# Antibody Fv design against a GntR-type HTH domain

The target is the HTH gntR-type domain of the uncharacterized HTH-type transcriptional regulator in the TAR-I ttuE-ttuC' intergenic region of Agrobacterium vitis.

Target sequence: AGRVSAAYHAIRNAIRTNVFPPGYQAAEIEIARQLGMSRTPVHEAMARLQEDGLVRILPKKGIIICAL

Starting Fv, numbered sequentially along each chain: VH: EVQLVESGGGLVQPGGSLRLSCAASGFTISLFRINWVRQAPGKGLEWVGEIDHFLSDGTTHYAESVKGRFTISRDDSKNSLYLQMNSLKTEDTAVYYCARGSGSKIFLGLPNRFEAPWGQGTTVTVSS VL: DIVMTQTPLSLSVTPGQPASISCKSSQSLDDSPDYIFLNWVLQKPGQSPQRLIYEASNRDSGVPDRFSGSGSGTDFTLKISRVEAEDVGVYYCMQSYDFPTFGQGTKLEIK

Computed backbone of the complex, before any changes:
Amino acid sequence: AGRVSAAYHAIRNAIRTNVFPPGYQAAEIEIARQLGMSRTPVHEAMARLQEDGLVRILPKKGIIICAL
Amino acid sequence: EVQLVESGGGLVQPGGSLRLSCAASGFTISLFRINWVRQAPGKGLEWVGEIDHFLSDGTTHYAESVKGRFTISRDDSKNSLYLQMNSLKTEDTAVYYCARGSGSKIFLGLPNRFEAPWGQGTTVTVSS
Amino acid sequence: DIVMTQTPLSLSVTPGQPASISCKSSQSLDDSPDYIFLNWVLQKPGQSPQRLIYEASNRDSGVPDRFSGSGSGTDFTLKISRVEAEDVGVYYCMQSYDFPTFGQGTKLEIK
């Protein structure tokens, strides 16, 4: 399963601490580089993050951090 | 200067337990993914497991050969991590290294961010 | 697991001559042309491993410029333009795309 859980927690924690503020928009590969991991676990974590209302997936453009 | 120092190796019987330590100096250990890598006598390098940086809540992962028997933990107050090895087998005989992996680029201002230190290793011998 | 295959497994080189080591991975290690999860590690006799090259082609600090790394995707090469006595040891390629795995190692000897 790779580092999907690590990616989920890191992105969630970055959102909670305002390191990724609401409205921040980035490609998944940019987020992966910020976290020191490959893109695959970051991509797989996005579905769960979107279900939690923390991000919105922008097809072919990356993601955007949601307002609480 | 960044350093990692392993300790706790020794001789143990099959089925026994041993705890290895990895102490960091010159950097904050929780900001980086840290790997345990082992080398059996006359053999190559084999990844054992990892503990990820604190932003990932210190998530751990293990090679199939050790899963369920080995546990990695971190003590931030001592800037150290540990490898608890249970149910040891003769094939666990090796020199054990800790090595610094990737950190989060979120902490871009950190000195020595790109360095990849390895410790000197600690020897574990599992024999009857 | 991502399998890393090195060739040759052993090299004997006259001092001053070039050396080349190949590493092939069972899947691509690139997320982009400048984000590649391939490293080269040297273990000199009696010493712990040390990283020489990161992201396929970037030399670590203090590594002589006679060492160069190249490649992308699944095919990677480490070259030493002029081998010196201090280069003796075992060279490993290592991927960090997923949980790390190492090649078998290439033992470099002088002669």
């Amino acid at each position: 399963a790779g580092r999907v859980s690590a990616a989920y927690h890191a992105i969630r924690n970055a959102i909670r601490t305002n390191v990724f503020p609401p409205g921040y928009q980035a490609a998944e590969i940019e987020i992966a580089r910020q976290l020191g991991m490959s893109r695959t676990p970051v991509h797989e974590a996005m579905a769960r993050l979107q279900e939690d209302g923390l991000v919105r997936i922008l097809p072919k453009k990356g993601i955007i951090i949601c307002a609480l | 200067e960044v350093q990692l120092v392993e300790s706790g190796g020794g001789l143990v019987q099959p089925g026994g337990s041993l705890r290895l330590s990895c102490a960091a100096s010159g950097f904050t250990i929780s900001l980086f993914r840290i790997n345990w890598v082992r080398q059996a006598p006359g053999k190559g390098l084999e990844w054992v497991g990892e503990i990820d940086h604190f932003l990932s809540d210190g998530t751990t992962h293990y090679a199939e050969s050790v899963k369920g028997r080995f546990t990695i933990s971190r003590d931030d107050s001592k800037n150290s991590l540990y490898l608890q090895m249970n149910s040891l087998k003769t094939e666990d005989t090796a020199v054990y290294y800790c090595a610094r992996g990737s950190g989060s680029k979120i902490f871009l201002g950190l000195p020595n961010r790109f360095e990849a230190p390895w410790g000197q290793g600690t020897t574990v011998t599992v024999s009857s | 697991d991502i399998v890393m295959t090195q060739t040759p497994l052993s090299l004997s080189v006259t001092p001053g001559q070039p050396a080349s080591i190949s590493c092939k991975s069972s899947q691509s290690l690139d997320d982009s042309p400048d984000y590649i999860f391939l490293n080269w590690v040297l273990q000199k006799p009696g010493q712990s491993p040390q990283r020489l090259i990161y992201e396929a082609s970037n030399r670590d600090s203090g590594v002589p410029d006679r060492f160069s790394g190249s490649g992308s995707g699944t095919d990677f090469t480490l070259k030493i333009s002029r081998v010196e006595a201090e280069d003796v040891g075992v060279y490993y390629c290592m991927q960090s795309y997923d949980f790390p795995t190492f090649g078998q190692g290439t033992k470099l000897e002088i002669k």

Every structure and binding outcome here comes from computation, and nothing has been measured.

## The heavy-chain loops and CDR-L3

The first candidate combines heavy-chain L to D at position 31, S to A at position 56 and D to L at position 57 with light-chain F to L at position 99. Heavy-chain L31 has no stable contact, S56 touches target A6 and hydrogen-bonds to its backbone, and D57 touches target H9 and hydrogen-bonds to N13. Light-chain F99 lies against target G2 and R3.

The candidate ranks level with the parent sequence and is not kept. The new residues touch the same partners, but positions 56 and 57 lose their hydrogen bonds, and CDR-H3 loses bonds to target Q34. Helpful and harmful edits may be cancelling.

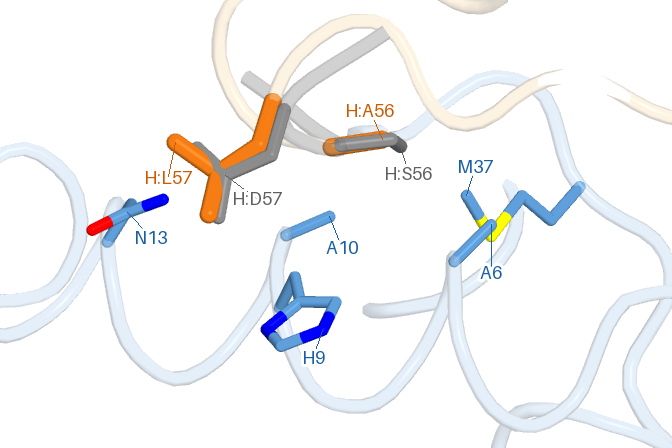
Heavy-chain S to A at position 56 and D to L at position 57 near target A6, H9 and N13, with old side chains gray, new ones orange and target residues blue. In every panel, a dashed line is a polar contact in that particular model; some don't hold up in repeat predictions, and the text doesn't count them.

In CDR-H3, heavy-chain S to E at position 104 replaces a serine that hydrogen-bonds to the backbone of target Q34. The edit is predicted to impair binding. Glutamate rests against target L35, while heavy-chain H53 loses its bond to that residue and light-chain Y97 its bond to target T40. A longer, charged side chain probably fits poorly at this helix end.

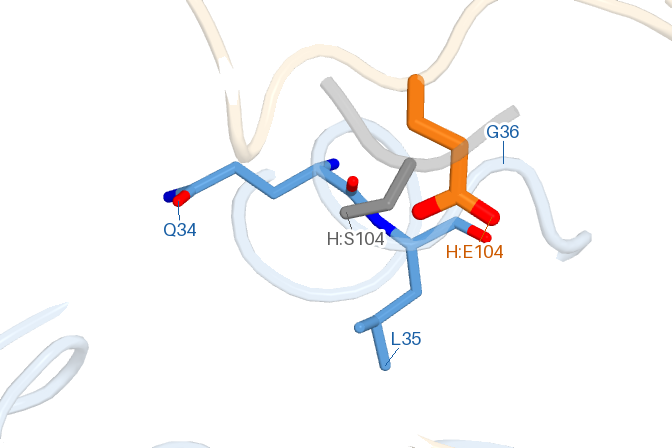
Heavy-chain S to E at position 104, beside target Q34, L35 and G36.

Heavy-chain S to I at position 56 changes the CDR-H2 serine bonded to target A6. This candidate ranks far lower, and its placement on the target is too uncertain to assign contacts. The space against the target helix is likely too tight for a branched side chain.

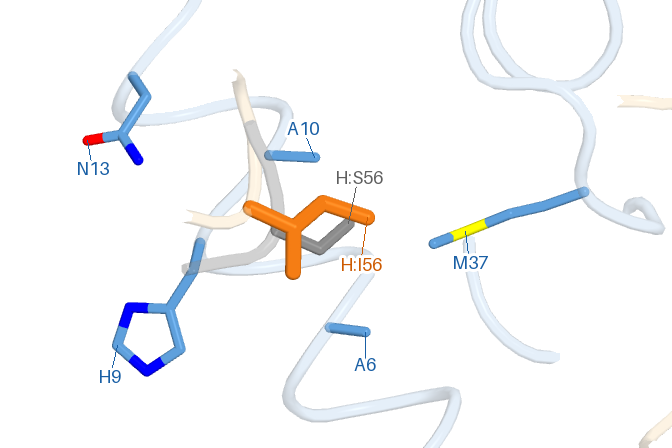
Heavy-chain S to I at position 56, with target A6, H9 and A10.

Next comes heavy-chain K to Y at position 105, where the lysine touches target Q34 and the similarly charged R33. Predicted binding is essentially unchanged, and the parent sequence stays. Tyrosine keeps the packing and backbone bond with Q34. Any relief of charge repulsion may be offset by losing the R33 packing and the hydrogen bond from heavy-chain S104.

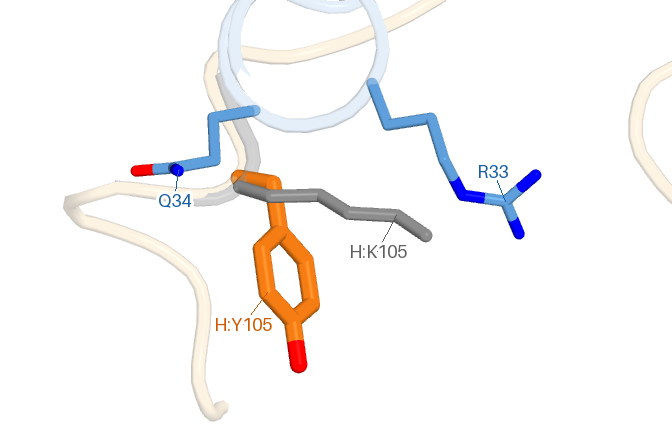
Heavy-chain K to Y at position 105, beside target R33 and Q34.

In CDR-L3, light-chain F to W at position 99 enlarges the ring lying against target G2 and R3. The candidate underperforms badly in silico. No reliable complex emerges, which suggests that the indole is too bulky for this spot.

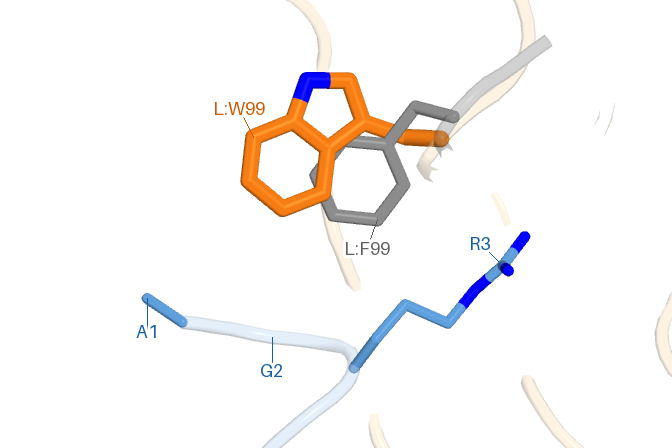
Light-chain F to W at position 99, with target A1, G2 and R3.

Another candidate joins heavy-chain H to N at position 53 and K to L at position 105 with light-chain Y to F at position 97 and P to T at position 100. Heavy-chain H53 bonds to the backbone of target L35, and K105 meets target R33 and Q34. Light-chain Y97 bonds to target S38 and T40, and P100 grazes target R3.

Together the edits are predicted to impair binding severely. N53 and T100 make no lasting contact, L105 only brushes the target, and F97 retains just the packing against target S38. Losing hydrogen bonds across several loops is a plausible cause, though no single edit can be blamed.

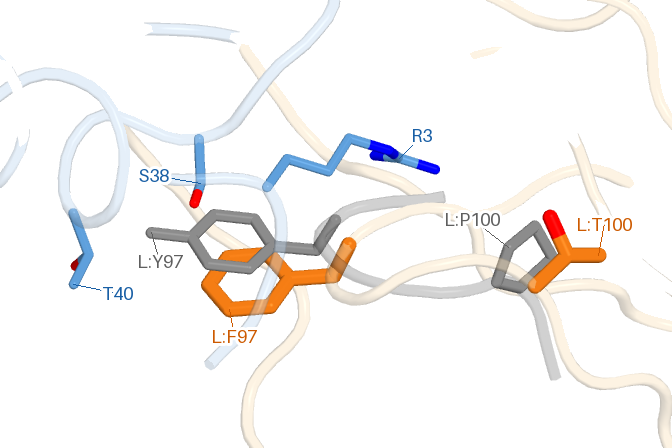
Light-chain Y to F at position 97 and P to T at position 100, near target R3, S38 and T40.

## Around the target's N-terminal end

Heavy-chain S to A at position 56 now appears alone, removing the hydroxyl that bonds to the backbone of target A6. The candidate outperforms the parent sequence in silico and replaces it. Alanine still touches A6 and adds no contact, so the contacts do not explain the gain. Given the isoleucine result, small size seems to matter more here than the hydrogen bond.

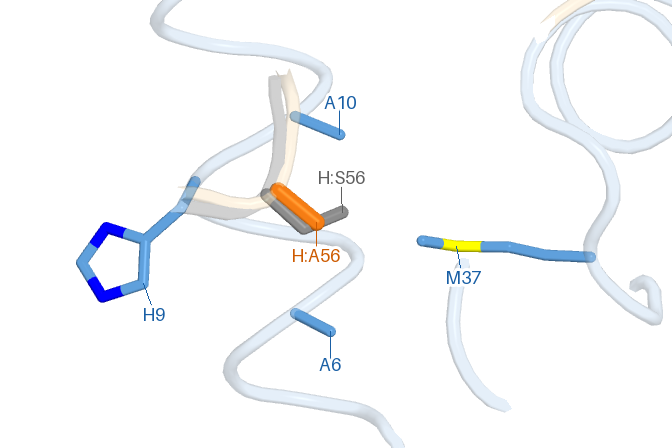
Heavy-chain S to A at position 56, with target A6, H9, A10 and M37.

Nearby, heavy-chain F to Y at position 54 adds a hydroxyl to a ring that only skims target N13. The ranking hardly moves, and the edit is set aside. Tyrosine is just as peripheral, which may explain the indifference, although some heavy-chain contacts with target H9, Q34 and G36 drop away.

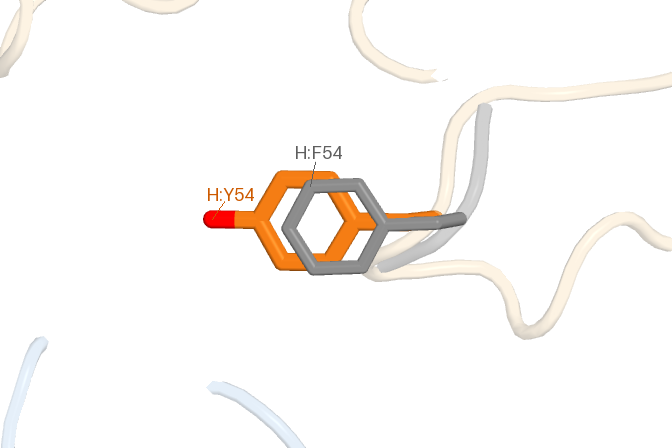
Heavy-chain F to Y at position 54, with no target residue close enough to draw.

Light-chain F to L at position 99, on its own, swaps the ring against target G2 and R3 for a smaller aliphatic group. This candidate ranks slightly higher and becomes the parent sequence. Leucine keeps both partners, while the backbone of light-chain S96 gains a hydrogen bond to target R3 and light-chain D98 gains one to the backbone of target G2. Less bulk may let the loop settle closer.

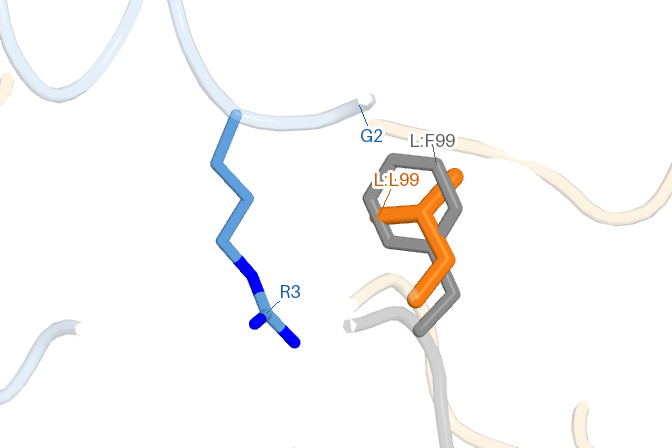
Light-chain F to L at position 99, beside target G2 and R3.

The next candidate carries heavy-chain D to Y at position 52 and I to T at position 106, plus light-chain L to W at position 99 and P to Y at position 100. Heavy-chain D52 lightly contacts target R3, A6 and M37, and I106 rests on target V19. Light-chain L99 covers target G2 and R3, with P100 just reaching R3.

It ranks far below the parent sequence, with no dependable binding geometry. Three new aromatic side chains may crowd target R3. Tryptophan at position 99 was damaging alone and could be enough to account for the result.

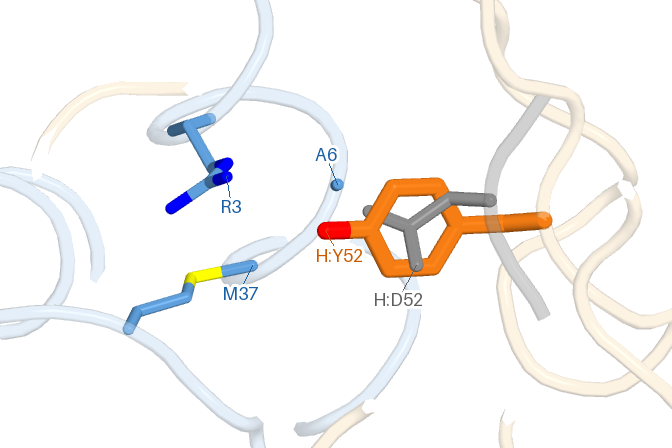
Heavy-chain D to Y at position 52, with target R3, A6 and M37.

Heavy-chain D to E at position 52 lengthens the acid that scarcely reaches target R3, A6 and M37. The edit is neutral in silico and is not adopted. Glutamate forms a salt bridge with R3 and packs against A6, while heavy-chain S102 leaves target G36. Heavy-chain E50 already pairs with R3, so another acid may add little.

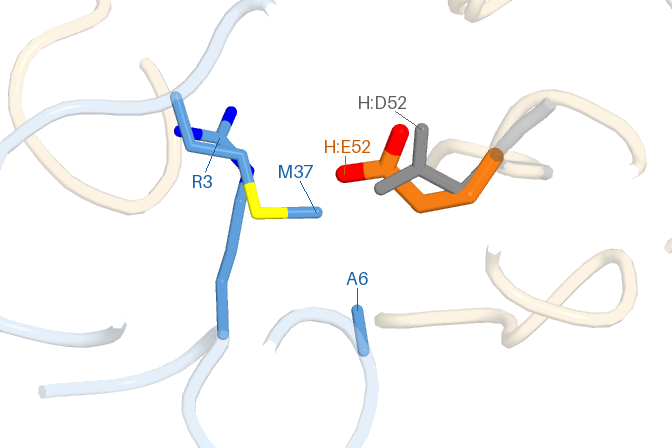
Heavy-chain D to E at position 52, near target R3, A6 and M37.

## CDR-H3 and its neighbours

Four heavy-chain edits come together: D to E at position 52, F to Y at position 54, S to A at position 104 and F to Y at position 114. D52 grazes target R3, A6 and M37, F54 skims target N13, S104 bonds to the backbone of target Q34, and F114 has no stable contact.

The combination is predicted to improve binding, and all four edits are carried forward. E52 forms its salt bridge with target R3, A104 sits against target L35, and light-chain Y35 gains packing against target I29. Y54 stays marginal and Y114 still lacks a partner. The edits at 52 and 54 were each neutral alone, so the gain may come from the other two or from their combined effect.

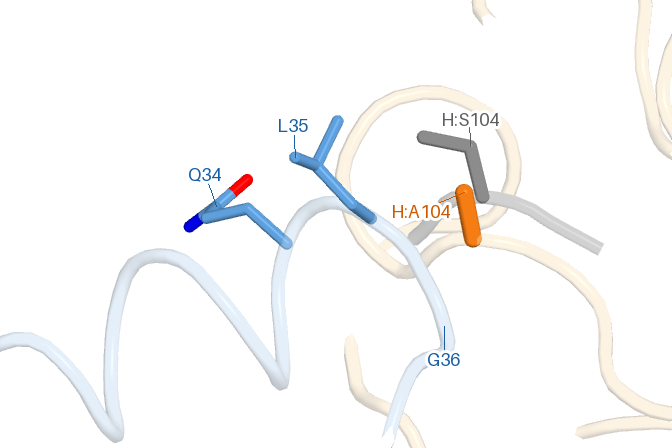
Heavy-chain S to A at position 104, beside target Q34, L35 and G36.

Heavy-chain I to V at position 106 trims a side chain lying against target V19, F20 and Q34. The candidate ranks alongside the parent sequence, which stays. Valine keeps the V19 contact and the backbone bond to Q34, and heavy-chain D57 gains a salt bridge with target R12. These may be enough to make up for the reduced packing.

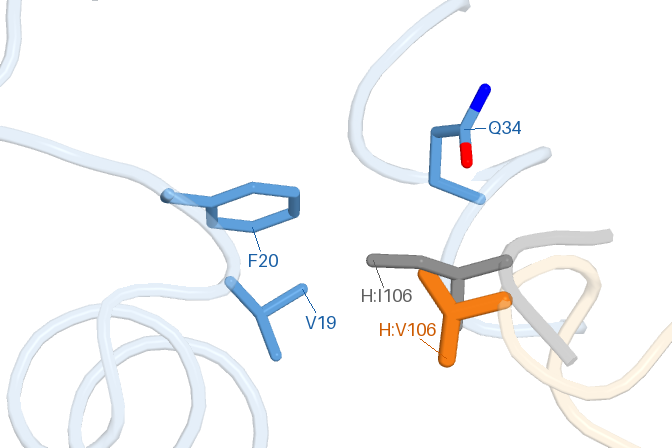
Heavy-chain I to V at position 106, with target V19, F20 and Q34.

Back in CDR-H2, heavy-chain A to S at position 56 returns a hydroxyl to the residue touching target A6. No clear change in binding is predicted, and alanine remains. The hydrogen bond to A6 reappears and heavy-chain D57 pairs with target R12, while light-chain D34 loses a salt bridge with target R33. Alanine's earlier advantage apparently depends on the surrounding sequence.

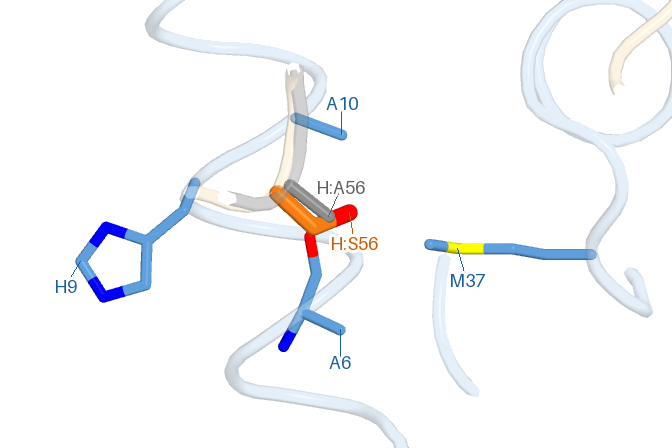
Heavy-chain A to S at position 56, near target A6, H9, A10 and M37.

Heavy-chain I to L at position 106 moves the branch point of the side chain that meets target V19, F20 and Q34. The candidate performs comparably in silico and is not kept. Leucine only brushes target R33 and Q34, and its neighbours at 104 and 105 lose contacts. Heavy-chain F107 takes over the packing against target V19, which may compensate.

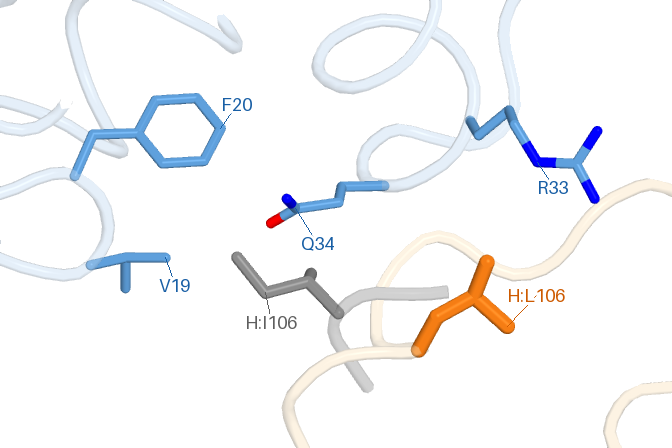
Heavy-chain I to L at position 106, with target V19, F20, R33 and Q34.

With heavy-chain A to G at position 104, the methyl group against target L35 is removed. The ranking holds steady, so the parent sequence is retained. Glycine has only glancing contacts from target R33 to G36, while the backbone of heavy-chain I106 gains a bond to target Q34. The methyl seems dispensable, consistent with a site that accepts several small residues.

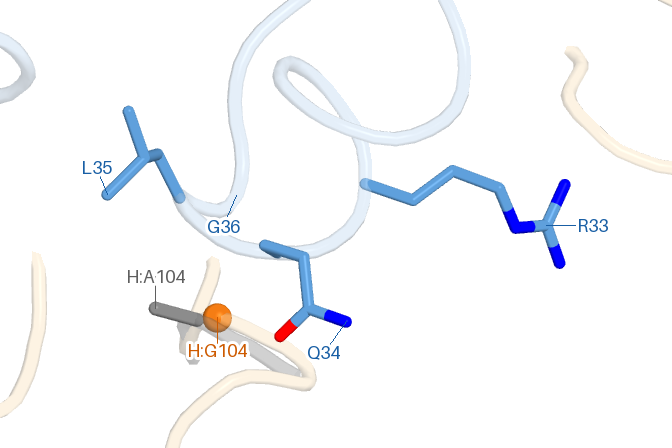
Heavy-chain A to G at position 104, beside target R33, Q34, L35 and G36.

A further candidate combines heavy-chain L to K at position 31, D to G at position 57 and A to G at position 104 with light-chain S to D at position 96. Heavy-chain L31 has no regular partner, D57 bonds to target N13, and A104 touches target L35. The backbone of light-chain S96 bonds to target R3.

Predicted binding stays about the same, and none of the edits is carried forward. D96 adds a salt bridge with target R3, both glycines make only faint contact, and K31 remains unengaged. The new charge pair may balance the lost bond to target N13, or both may matter little.

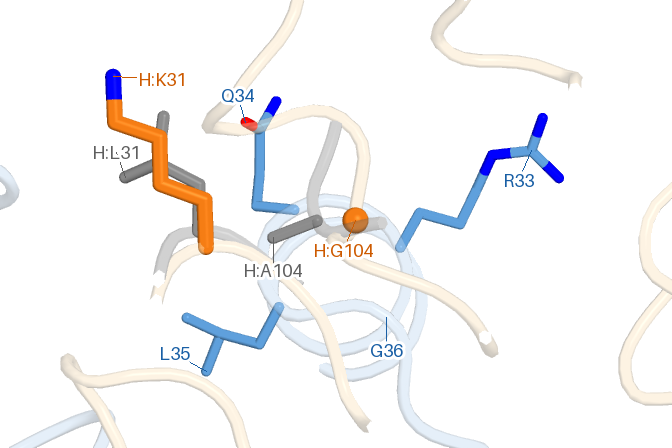
Heavy-chain A to G at position 104 and L to K at position 31, with target R33, Q34, L35 and G36.

## The light-chain loops

In CDR-L1, light-chain D to F at position 31 replaces an aspartate that touches target I29, S38 and R39 and bonds to the R39 backbone. The candidate underperforms in silico. Phenylalanine keeps only the packing against R39, and light-chain D34 loses its backbone bond to target R33. The site probably prefers a compact hydrogen-bond acceptor, a role that a phenyl ring cannot fill.

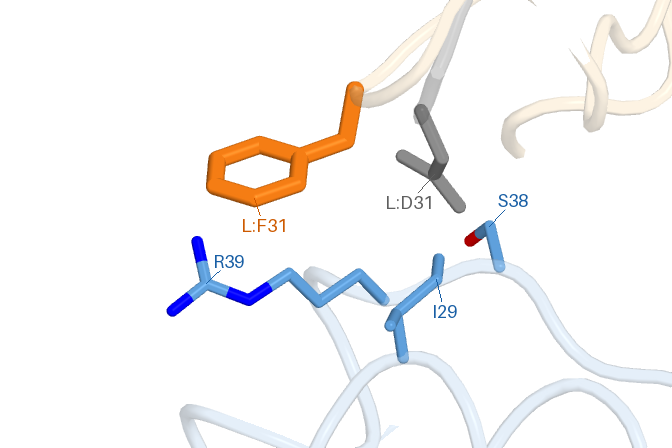
Light-chain D to F at position 31, near target I29, S38 and R39.

Light-chain S to D at position 96, taken alone, puts an acid on the residue whose backbone bonds to target R3. It ranks on a par with the parent sequence and is not adopted. The backbone bond persists, but this time D96 forms no salt bridge, and light-chain L99 loses its contact with R3. Extra negative charge here seems to offer little.

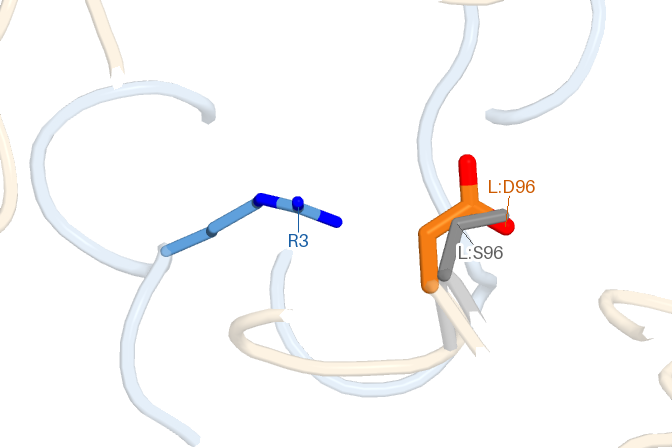
Light-chain S to D at position 96, beside target R3.

## The interface as a whole

The best design ranks far higher than the starting Fv. It carries heavy-chain E52, Y54, A56, A104 and Y114, together with light-chain L99.

Final Fv: VH: EVQLVESGGGLVQPGGSLRLSCAASGFTISLFRINWVRQAPGKGLEWVGEIEHYLADGTTHYAESVKGRFTISRDDSKNSLYLQMNSLKTEDTAVYYCARGSGAKIFLGLPNRYEAPWGQGTTVTVSS VL: DIVMTQTPLSLSVTPGQPASISCKSSQSLDDSPDYIFLNWVLQKPGQSPQRLIYEASNRDSGVPDRFSGSGSGTDFTLKISRVEAEDVGVYYCMQSYDLPTFGQGTKLEIK

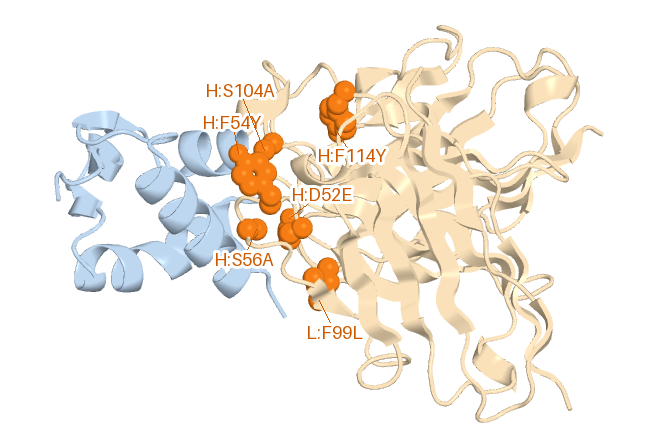
The whole final complex, with the target pale blue, the binder pale orange and side chains that differ from the start as orange spheres.

The predictions favor a binder that surrounds target R3 and hydrogen-bonds along the target backbone from R33 to R39. Heavy-chain E50 and E52 supply acids for R3, although adding an acid near it is not enough alone to raise the ranking. At light-chain position 99, a medium-sized hydrophobic residue does best, with leucine slightly ahead of phenylalanine.

Along that backbone, the modelled interface relies on polar side chains at heavy-chain R33 and H53 and light-chain D31 and Y35, with light-chain Y97 reaching target T40. Of these, only D31 is tested alone. Heavy-chain L55 and I106 provide hydrophobic packing near target A10 and V19, respectively, and position 106 also accepts valine or leucine. Heavy-chain positions 56 and 104 favor small residues such as alanine.

The predictions argue against isoleucine at heavy-chain 56, glutamate at heavy-chain 104, tryptophan at light-chain 99 and phenylalanine at light-chain 31. More broadly, they favor keeping bulk out of these close contacts and preserving the hydrogen bonds from target Q34 to T40.